The surface this nanobody covered was a patch of helices and loops on the SUI1 domain-containing protein from Oxymonadida. It offered methionines and other nonpolar side chains, along with charged residues and backbone groups available for hydrogen bonding.

The target, possibly a single domain of the protein, was: MSTNIPGITQVDPFKSEIEETAAGADGLIHLRVQNRVGKKKVTTITGFNDMVNFDAVLKRLQKDFNCGGSIVDDKEFGRVLRVNGDFRDQLKKFLVDNGMVHENQIKIHVG

The starting nanobody was: QVQLVESGGGLVQPGRSLRLSCAASGYISKNGRMAWYRQAPGKQRELVASIVEDLLIIYADSVKGRFTISRDNGKNTVYLQMNSLKPEDTAVYYCNVFGSDYWGQGTQVTVSS

Folding the sequences together gives this model.
């Protein structure tokens, strides 16, 4: 689970690494899909903190997934990223592989 | 395997600046997080700053406004510009790449009058 560096004290610095991520106060990023007209789908990302560059993330997702998208402000969830299509699995991989969140911080909602 | 080489440390007076460099070799995700940590004697290693391209940049509260992390696009090099150095910044500074189990030797920064 955690890794220690040989020859270094028994302190494990990797634990603080995990806690300093893109996830906000509740520590979870939520990936949901909503249906649109004509079998089209939209994936939403909620739970990012304010250290995330939302515009840069949206631009990168649009490029990597070859999709449209938007950023909206929601009274309950705060700033929400939306991408056109069902990209729940690809979004999880993007966020985890780049080190933006830990895998256990992502909840994919079945839908 | 990833190899990490930190450089740029030294002995400086309070208020001065240093720039640390970290060269990483081996496989590294282009978009992966790179970070600086530091460890003072008898203390836990702590995150100083991390960067995921232009998507996410995090600083420890103790260094905000004084330190700047940056990454050279297209190269596996991360930098830490350290301004207005204080004695409490004295530590060995390490860089790390997300997903790596390996650490370099680190580079010593000593801030003393």

Every structure and every verdict on binding here came from computation, with nothing measured experimentally. Residues were numbered sequentially along each chain, without an antibody numbering scheme.

Of the binder's three variable loops, CDR2 made most of the starting contacts, lying across the target's Met51, Asn53 and Met100. In CDR1, Arg33 formed a backbone hydrogen bond with the target's Asn98, while CDR3 and the framework touched other parts of the surface. Each variant carried one substitution in the binder, made on the best design so far and compared with it.

## Variant 1: Leu55

The first variant had glutamate in place of Leu55. This CDR2 leucine had rested against the target's Ala56, Val57, Phe94 and Met100, its backbone hydrogen-bonded to that of Asn53. The substitution was predicted to be severely damaging. No reliable pose emerged, probably because a charged group was costly to bury among nonpolar side chains.

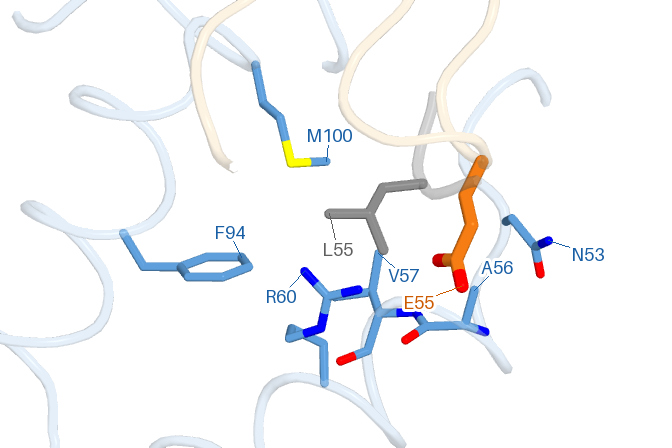
Glutamate (orange) in place of Leu55 (gray), overlaid on the earlier pose, with target residues including Ala56, Val57, Phe94 and Met100 (blue). Only one of the repeated predictions is pictured each time, with dashes for its possible hydrogen bonds; the description keeps to bonds found in a majority of the models.

## Variant 2: Asn31

Next came glutamine in place of Asn31, a CDR1 residue that had grazed the target's Asn98. It ranked about level with the starting design and was not kept. The pose shifted and the longer amide found no lasting partner, suggesting that the original contact mattered little.

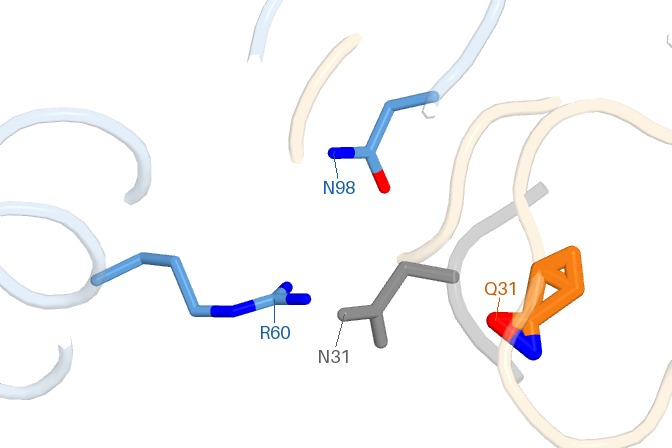
Glutamine in place of Asn31, with the target's Arg60 and Asn98.

## Variant 3: Leu55

Phenylalanine in place of Leu55 put an aromatic ring where leucine had met the target's Ala56, Val57, Phe94 and Met100. This variant underperformed in silico. The new residue kept those neighbors and the backbone bond, and reached the target's Arg60 as the binder moved. The site probably accommodated leucine's smaller, branched shape more easily.

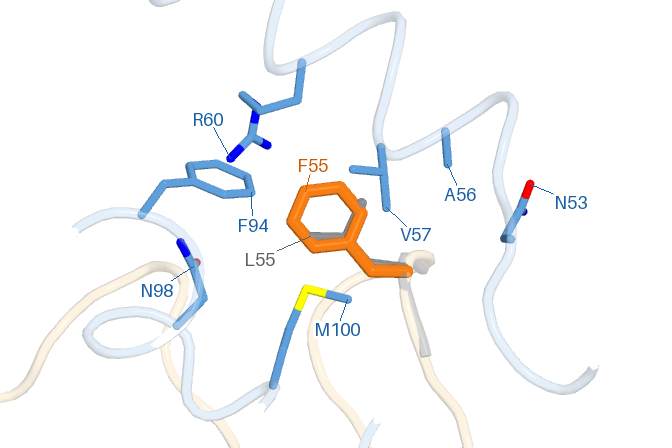
Phenylalanine in place of Leu55, with the target's Val57, Arg60, Phe94 and Met100.

## Variant 4: Asn31

With tyrosine in place of Asn31, a large ring replaced the amide that had brushed the target's Asn98. The substitution was predicted to be tolerated, but was not carried forward. Like glutamine, tyrosine made no consistent contact in a shifted pose, so this position seemed peripheral.

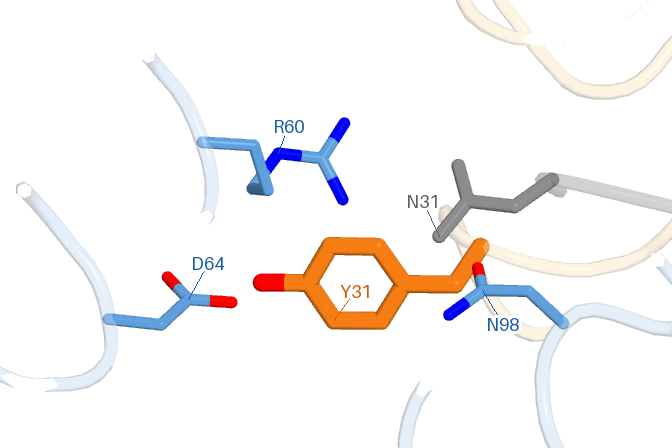
Tyrosine in place of Asn31, with the target's Arg60, Asp64 and Asn98.

## Variant 5: Ile57

This variant carried tryptophan in place of Ile57, a CDR2 residue in only faint contact with the target's Met51. It ranked far lower. Tryptophan lay against the target's Asn53 and paired its backbone with that of Met51, but binder Val52 lost target Met100, and binder Phe98 lost target Gly99. The bulky ring may have gained local contacts by displacing the wider interface.

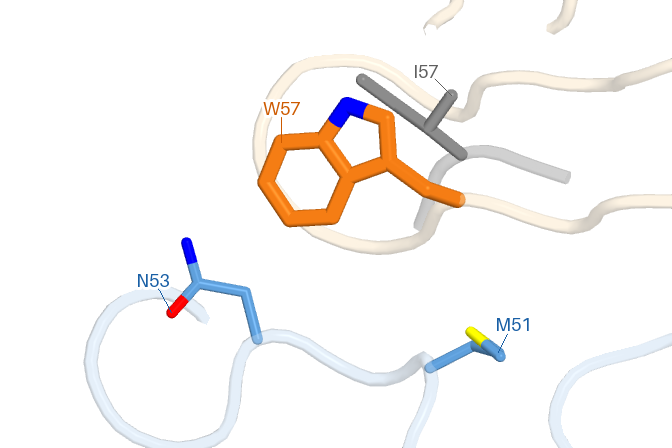
Tryptophan in place of Ile57, with the target's Met51 and Asn53.

## Variant 6: Leu56

Proline went in place of Leu56, which had nestled among the target's Ala22, Met51, Val52 and Met100. This was predicted to impair binding greatly, and the complex could not be modelled with confidence. Proline probably both removed nonpolar packing and distorted the CDR2 backbone.

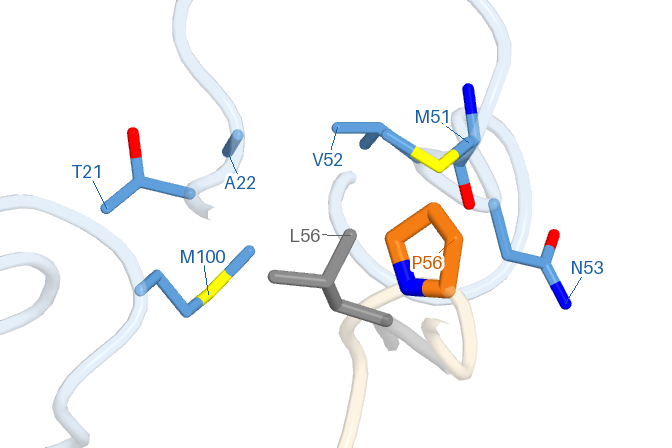
Proline in place of Leu56, overlaid on the earlier pose, with the target's Ala22, Met51, Val52 and Met100.

## Variant 7: Asp101

In CDR3, glutamate in place of Asp101 lengthened an acidic side chain that had no regular target partner. The ranking was essentially unchanged, and aspartate stayed. Glutamate reached the target's Val11 in an adjusted pose, a contact that apparently added little.

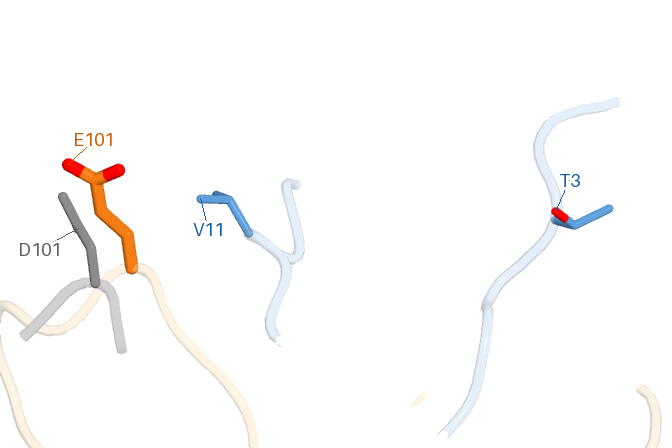
Glutamate in place of Asp101, with the target's Thr3 and Val11.

## Variant 8: Leu55

Proline in place of Leu55 altered the residue that had bonded to the target's Asn53 backbone and covered the patch around Val57 and Phe94. The variant underperformed heavily in silico and gave no dependable pose. Proline lacks both a backbone amide hydrogen and leucine's reach, so hydrogen bonding and packing may have suffered together.

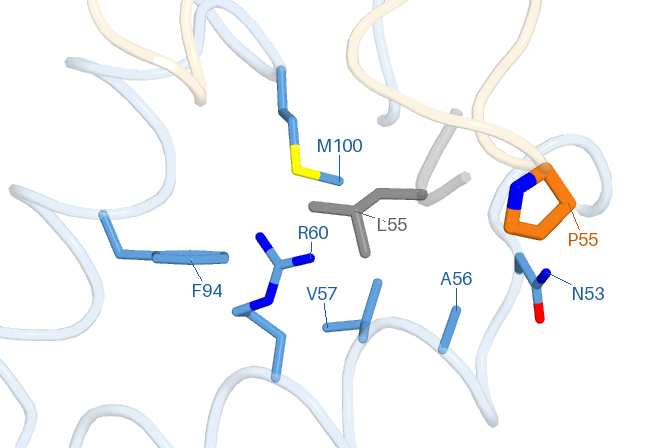
Proline in place of Leu55, overlaid on the earlier pose, with the target's Asn53, Val57, Phe94 and Met100.

## Variant 9: Asn96

At the base of CDR3, threonine went in place of Asn96, which had made no persistent contact with the target. The substitution was predicted to be tolerated and was set aside. The binder moved, but threonine did not engage the target either, probably explaining the indifference.

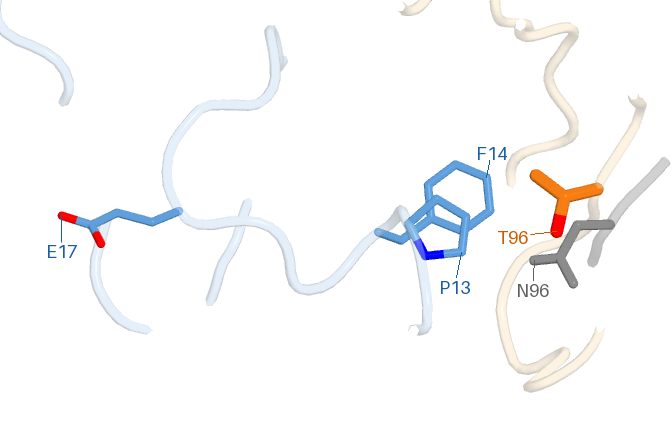
Threonine in place of Asn96, with the target's Pro13, Phe14 and Glu17.

## Variant 10: Ile58

Alanine in place of Ile58 shortened a CDR2 side chain that had spanned the target's Glu20, Thr21 and Met51. The design ranked much lower. Alanine retained only Met51, and binder Val52 and Leu56 both came away from target Met100. New polar contacts elsewhere did not compensate, suggesting that isoleucine's bulk helped seat the whole loop.

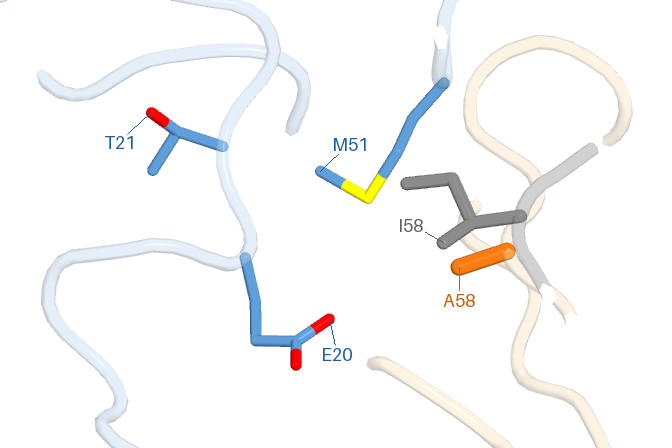
Alanine in place of Ile58, with the target's Glu20, Thr21 and Met51.

## Variant 11: Asn96

Glycine in place of Asn96 removed a side chain with no stable hold on the target. This variant ranked about the same and was not adopted. Glycine skimmed the target's Phe14, and binder Arg33 and Ala35 settled against that ring as the pose changed. The added contacts brought no evident benefit.

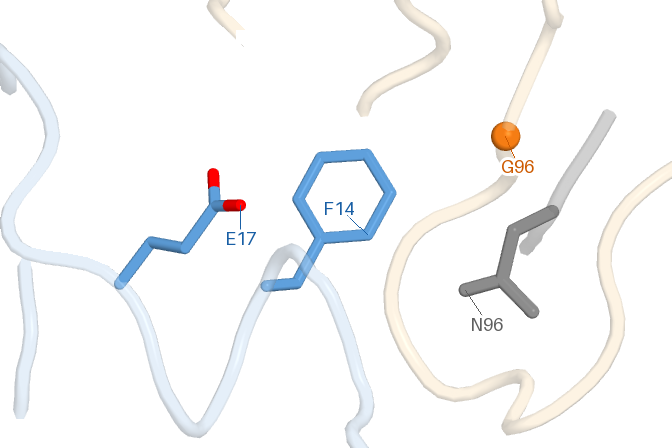
Glycine in place of Asn96, with the target's Phe14 and Glu17.

## Variant 12: Gly32

Alanine in place of Gly32 added a methyl group where CDR1 had lightly touched the target's Asn98. It was predicted to impair binding. Alanine had no steady partner in the shifted pose, although binder Arg33 gained a hydrogen bond to the target's Gly99 backbone. The contacts left the result unexplained, but the loop may have needed glycine's conformational freedom.

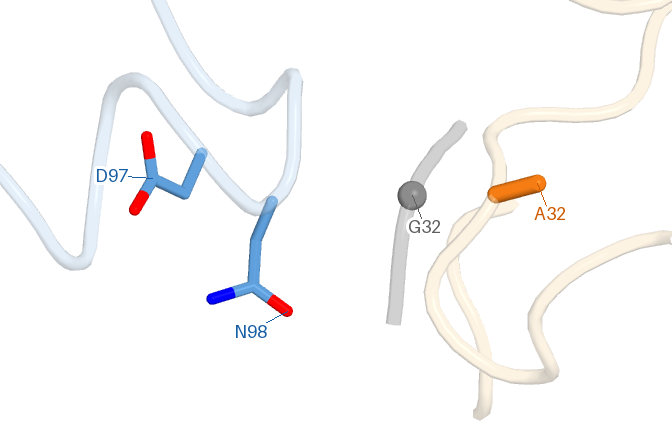
Alanine in place of Gly32, with the target's Asp97 and Asn98.

## Variant 13: Ser29

Also in CDR1, alanine went in place of Ser29, which had no sustained target contact. The prediction was neutral, so serine remained. Alanine likewise stayed uninvolved, and the hydroxyl appeared dispensable.

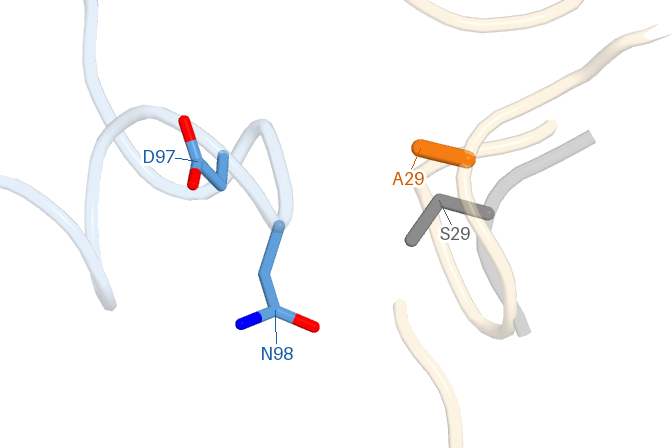
Alanine in place of Ser29, with the target's Asp97 and Asn98.

## Variant 14: Asp54

Methionine in place of Asp54 changed a CDR2 residue whose backbone had hydrogen-bonded to the target's Asn53. The variant ranked lower. That bond survived, and the shifted binder gained polar contacts with target Glu19, but the salt bridge between binder Glu53 and target Arg60 disappeared. Aspartate may have helped orient this acidic turn toward the arginine.

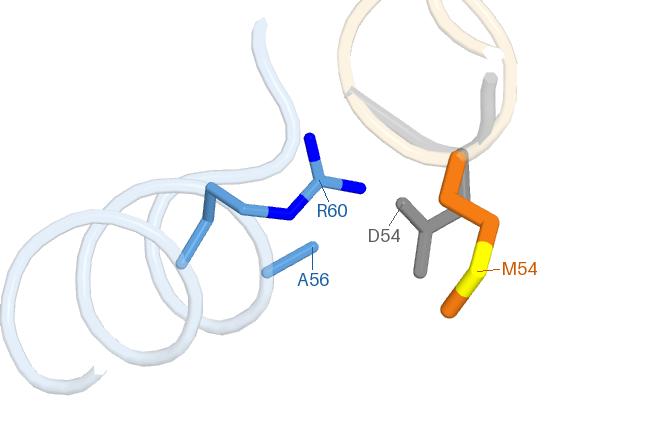
Methionine in place of Asp54, with the target's Ala56 and Arg60.

## Variant 15: Asp54

Glycine in place of Asp54 took the side chain off the same residue, whose backbone had bonded to the target's Asn53. This was predicted to be damaging. Glycine merely brushed the target's Asn53 and Ala56, and binder Glu53 again lost its salt bridge. With long and short replacements both falling behind, aspartate's charge or its shaping of the turn seemed important.

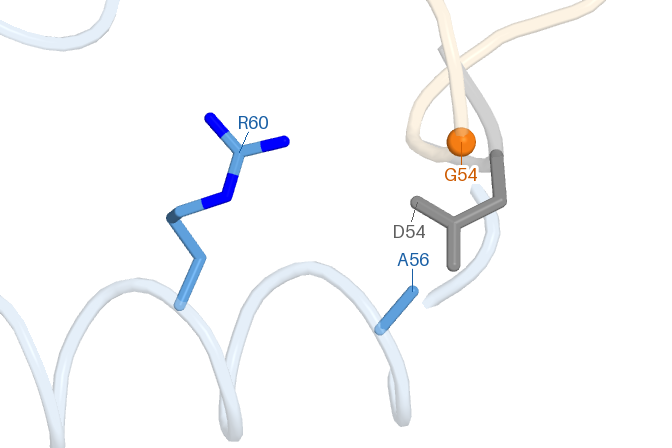
Glycine in place of Asp54, with the target's Ala56 and Arg60.

## Variant 16: Val52

Asparagine in place of the binder's Val52 brought a polar group to where valine had leaned on the target's Asn98 and Met100. It underperformed by a wide margin in silico. Asparagine hydrogen-bonded to the target's Asn98 backbone, but the packing vanished and the pose moved. That bond probably could not repay the loss of nonpolar contact with the methionine.

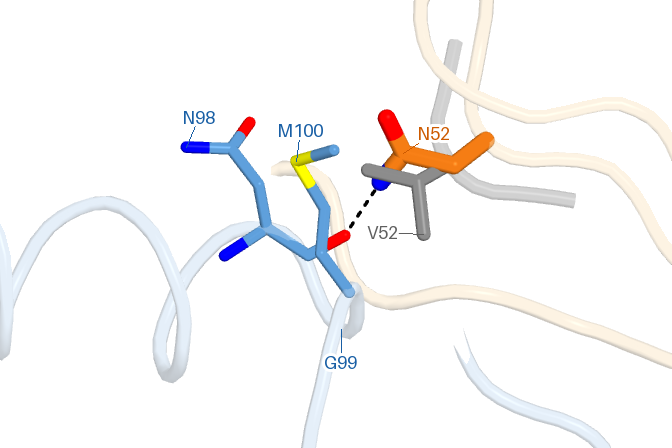
Asparagine in place of binder Val52, with the target's Asn98, Gly99 and Met100.

## Variant 17: Phe98

In CDR3, leucine went in place of Phe98, whose ring had lain against the target's Gly99. The substitution was predicted to be advantageous, and this became the best design so far. Leucine contacted both Asn98 and Gly99 of the target in a shifted pose. Its smaller, still nonpolar side chain may have fitted more closely where the target's helix ended.

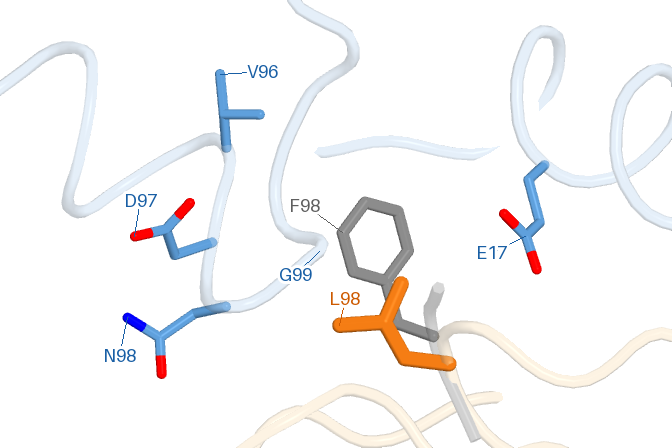
Leucine in place of Phe98, with the target's Asp97, Asn98 and Gly99.

## Variant 18: Ile58

With binder Leu98 retained, asparagine went in place of Ile58, which had bridged the target's Glu20, Thr21 and Met51. The variant ranked far below the best design so far. Asparagine held only Met51. Despite new contacts elsewhere, binder Arg33 lost its backbone bond to target Asn98, and binder Val52 lost its packing. As with alanine, the likely cause was too little nonpolar bulk to seat CDR2.

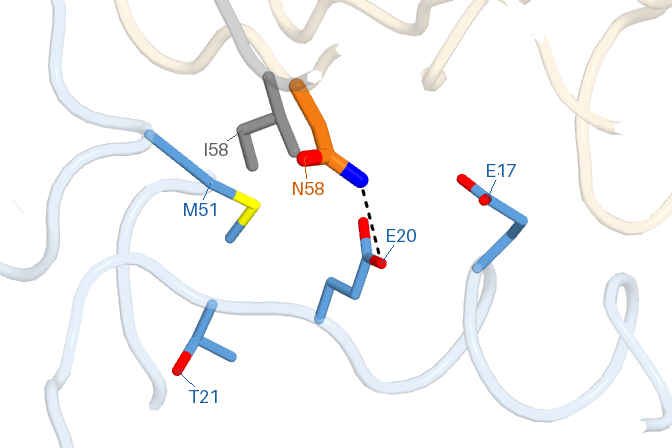
Asparagine in place of Ile58, with the target's Glu20, Thr21 and Met51.

## Variant 19: Gly99

Again on the Leu98 design, tryptophan went in place of the binder's Gly99, a CDR3 residue without a consistent target partner. It outperformed that design in silico and was kept. Tryptophan lay against the target's Glu20, Thr21, Gly99 and His102 and hydrogen-bonded to the backbone of that glycine. As the pose adjusted, binder Tyr37 gained a hydrogen bond to target Glu20, while binder Leu98 released target Gly99. The broad ring probably filled unused space between two stretches of the target.

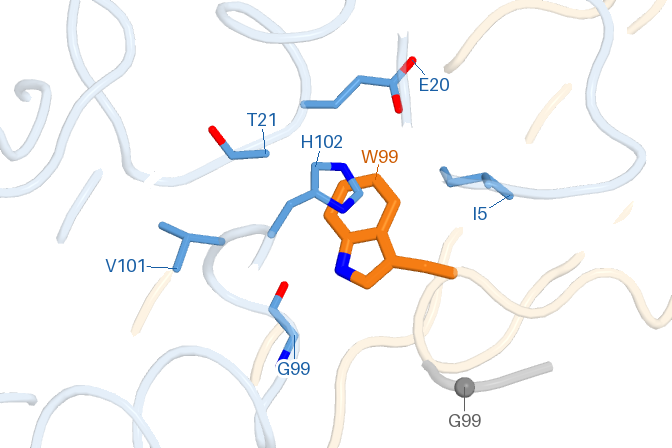
Tryptophan in place of binder Gly99, with the earlier binder overlaid on the new pose beside the target's Glu20, Thr21, Gly99 and His102.

## The resulting design

The best design overall combined leucine in place of Phe98 with tryptophan in place of Gly99, and it ranked far higher than the starting nanobody.

Its sequence was: QVQLVESGGGLVQPGRSLRLSCAASGYISKNGRMAWYRQAPGKQRELVASIVEDLLIIYADSVKGRFTISRDNGKNTVYLQMNSLKPEDTAVYYCNVLWSDYWGQGTQVTVSS

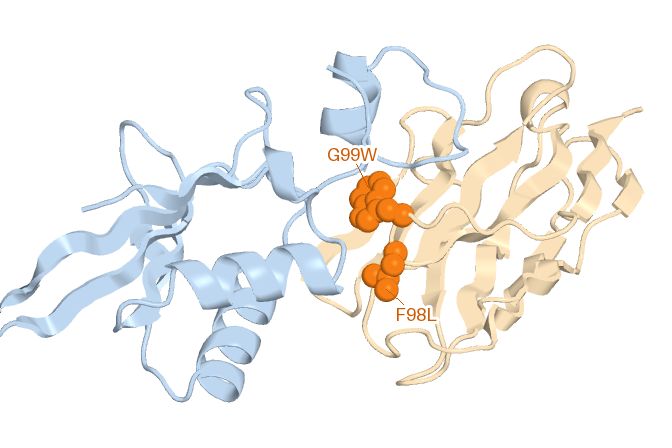
The whole final complex, with the target pale blue, the binder pale orange and the substituted Leu98 and Trp99 side chains as orange spheres.

## What the target wanted

The predictions favored a nonpolar CDR2 core, with binder Val52, Leu55 and Leu56 around the target's Met100, and binder Ile58 stretching from the target's Met51 to Glu20 and Thr21. Backbone hydrogen bonds joined binder Leu55 to target Asn53 and binder Arg33 to target Asn98. Aspartate was preferred at binder position 54, beside the salt bridge from Glu53 to the target's Arg60. In CDR3, the favored side chains were a medium-sized aliphatic one at 98 and a large aromatic one able to donate a hydrogen bond at 99.

The substitutions tried at binder positions 29, 31, 96 and 101 made little difference. The predictions argued against proline at 55 or 56, an acid or an aromatic ring at 55, a polar amide at 52 or 58, a short side chain at 58, and added bulk at 32 or 57. New contacts alone did not ensure a higher rank, and the gains in predicted binding came from fitting CDR3 to the target while leaving the CDR2 sequence intact.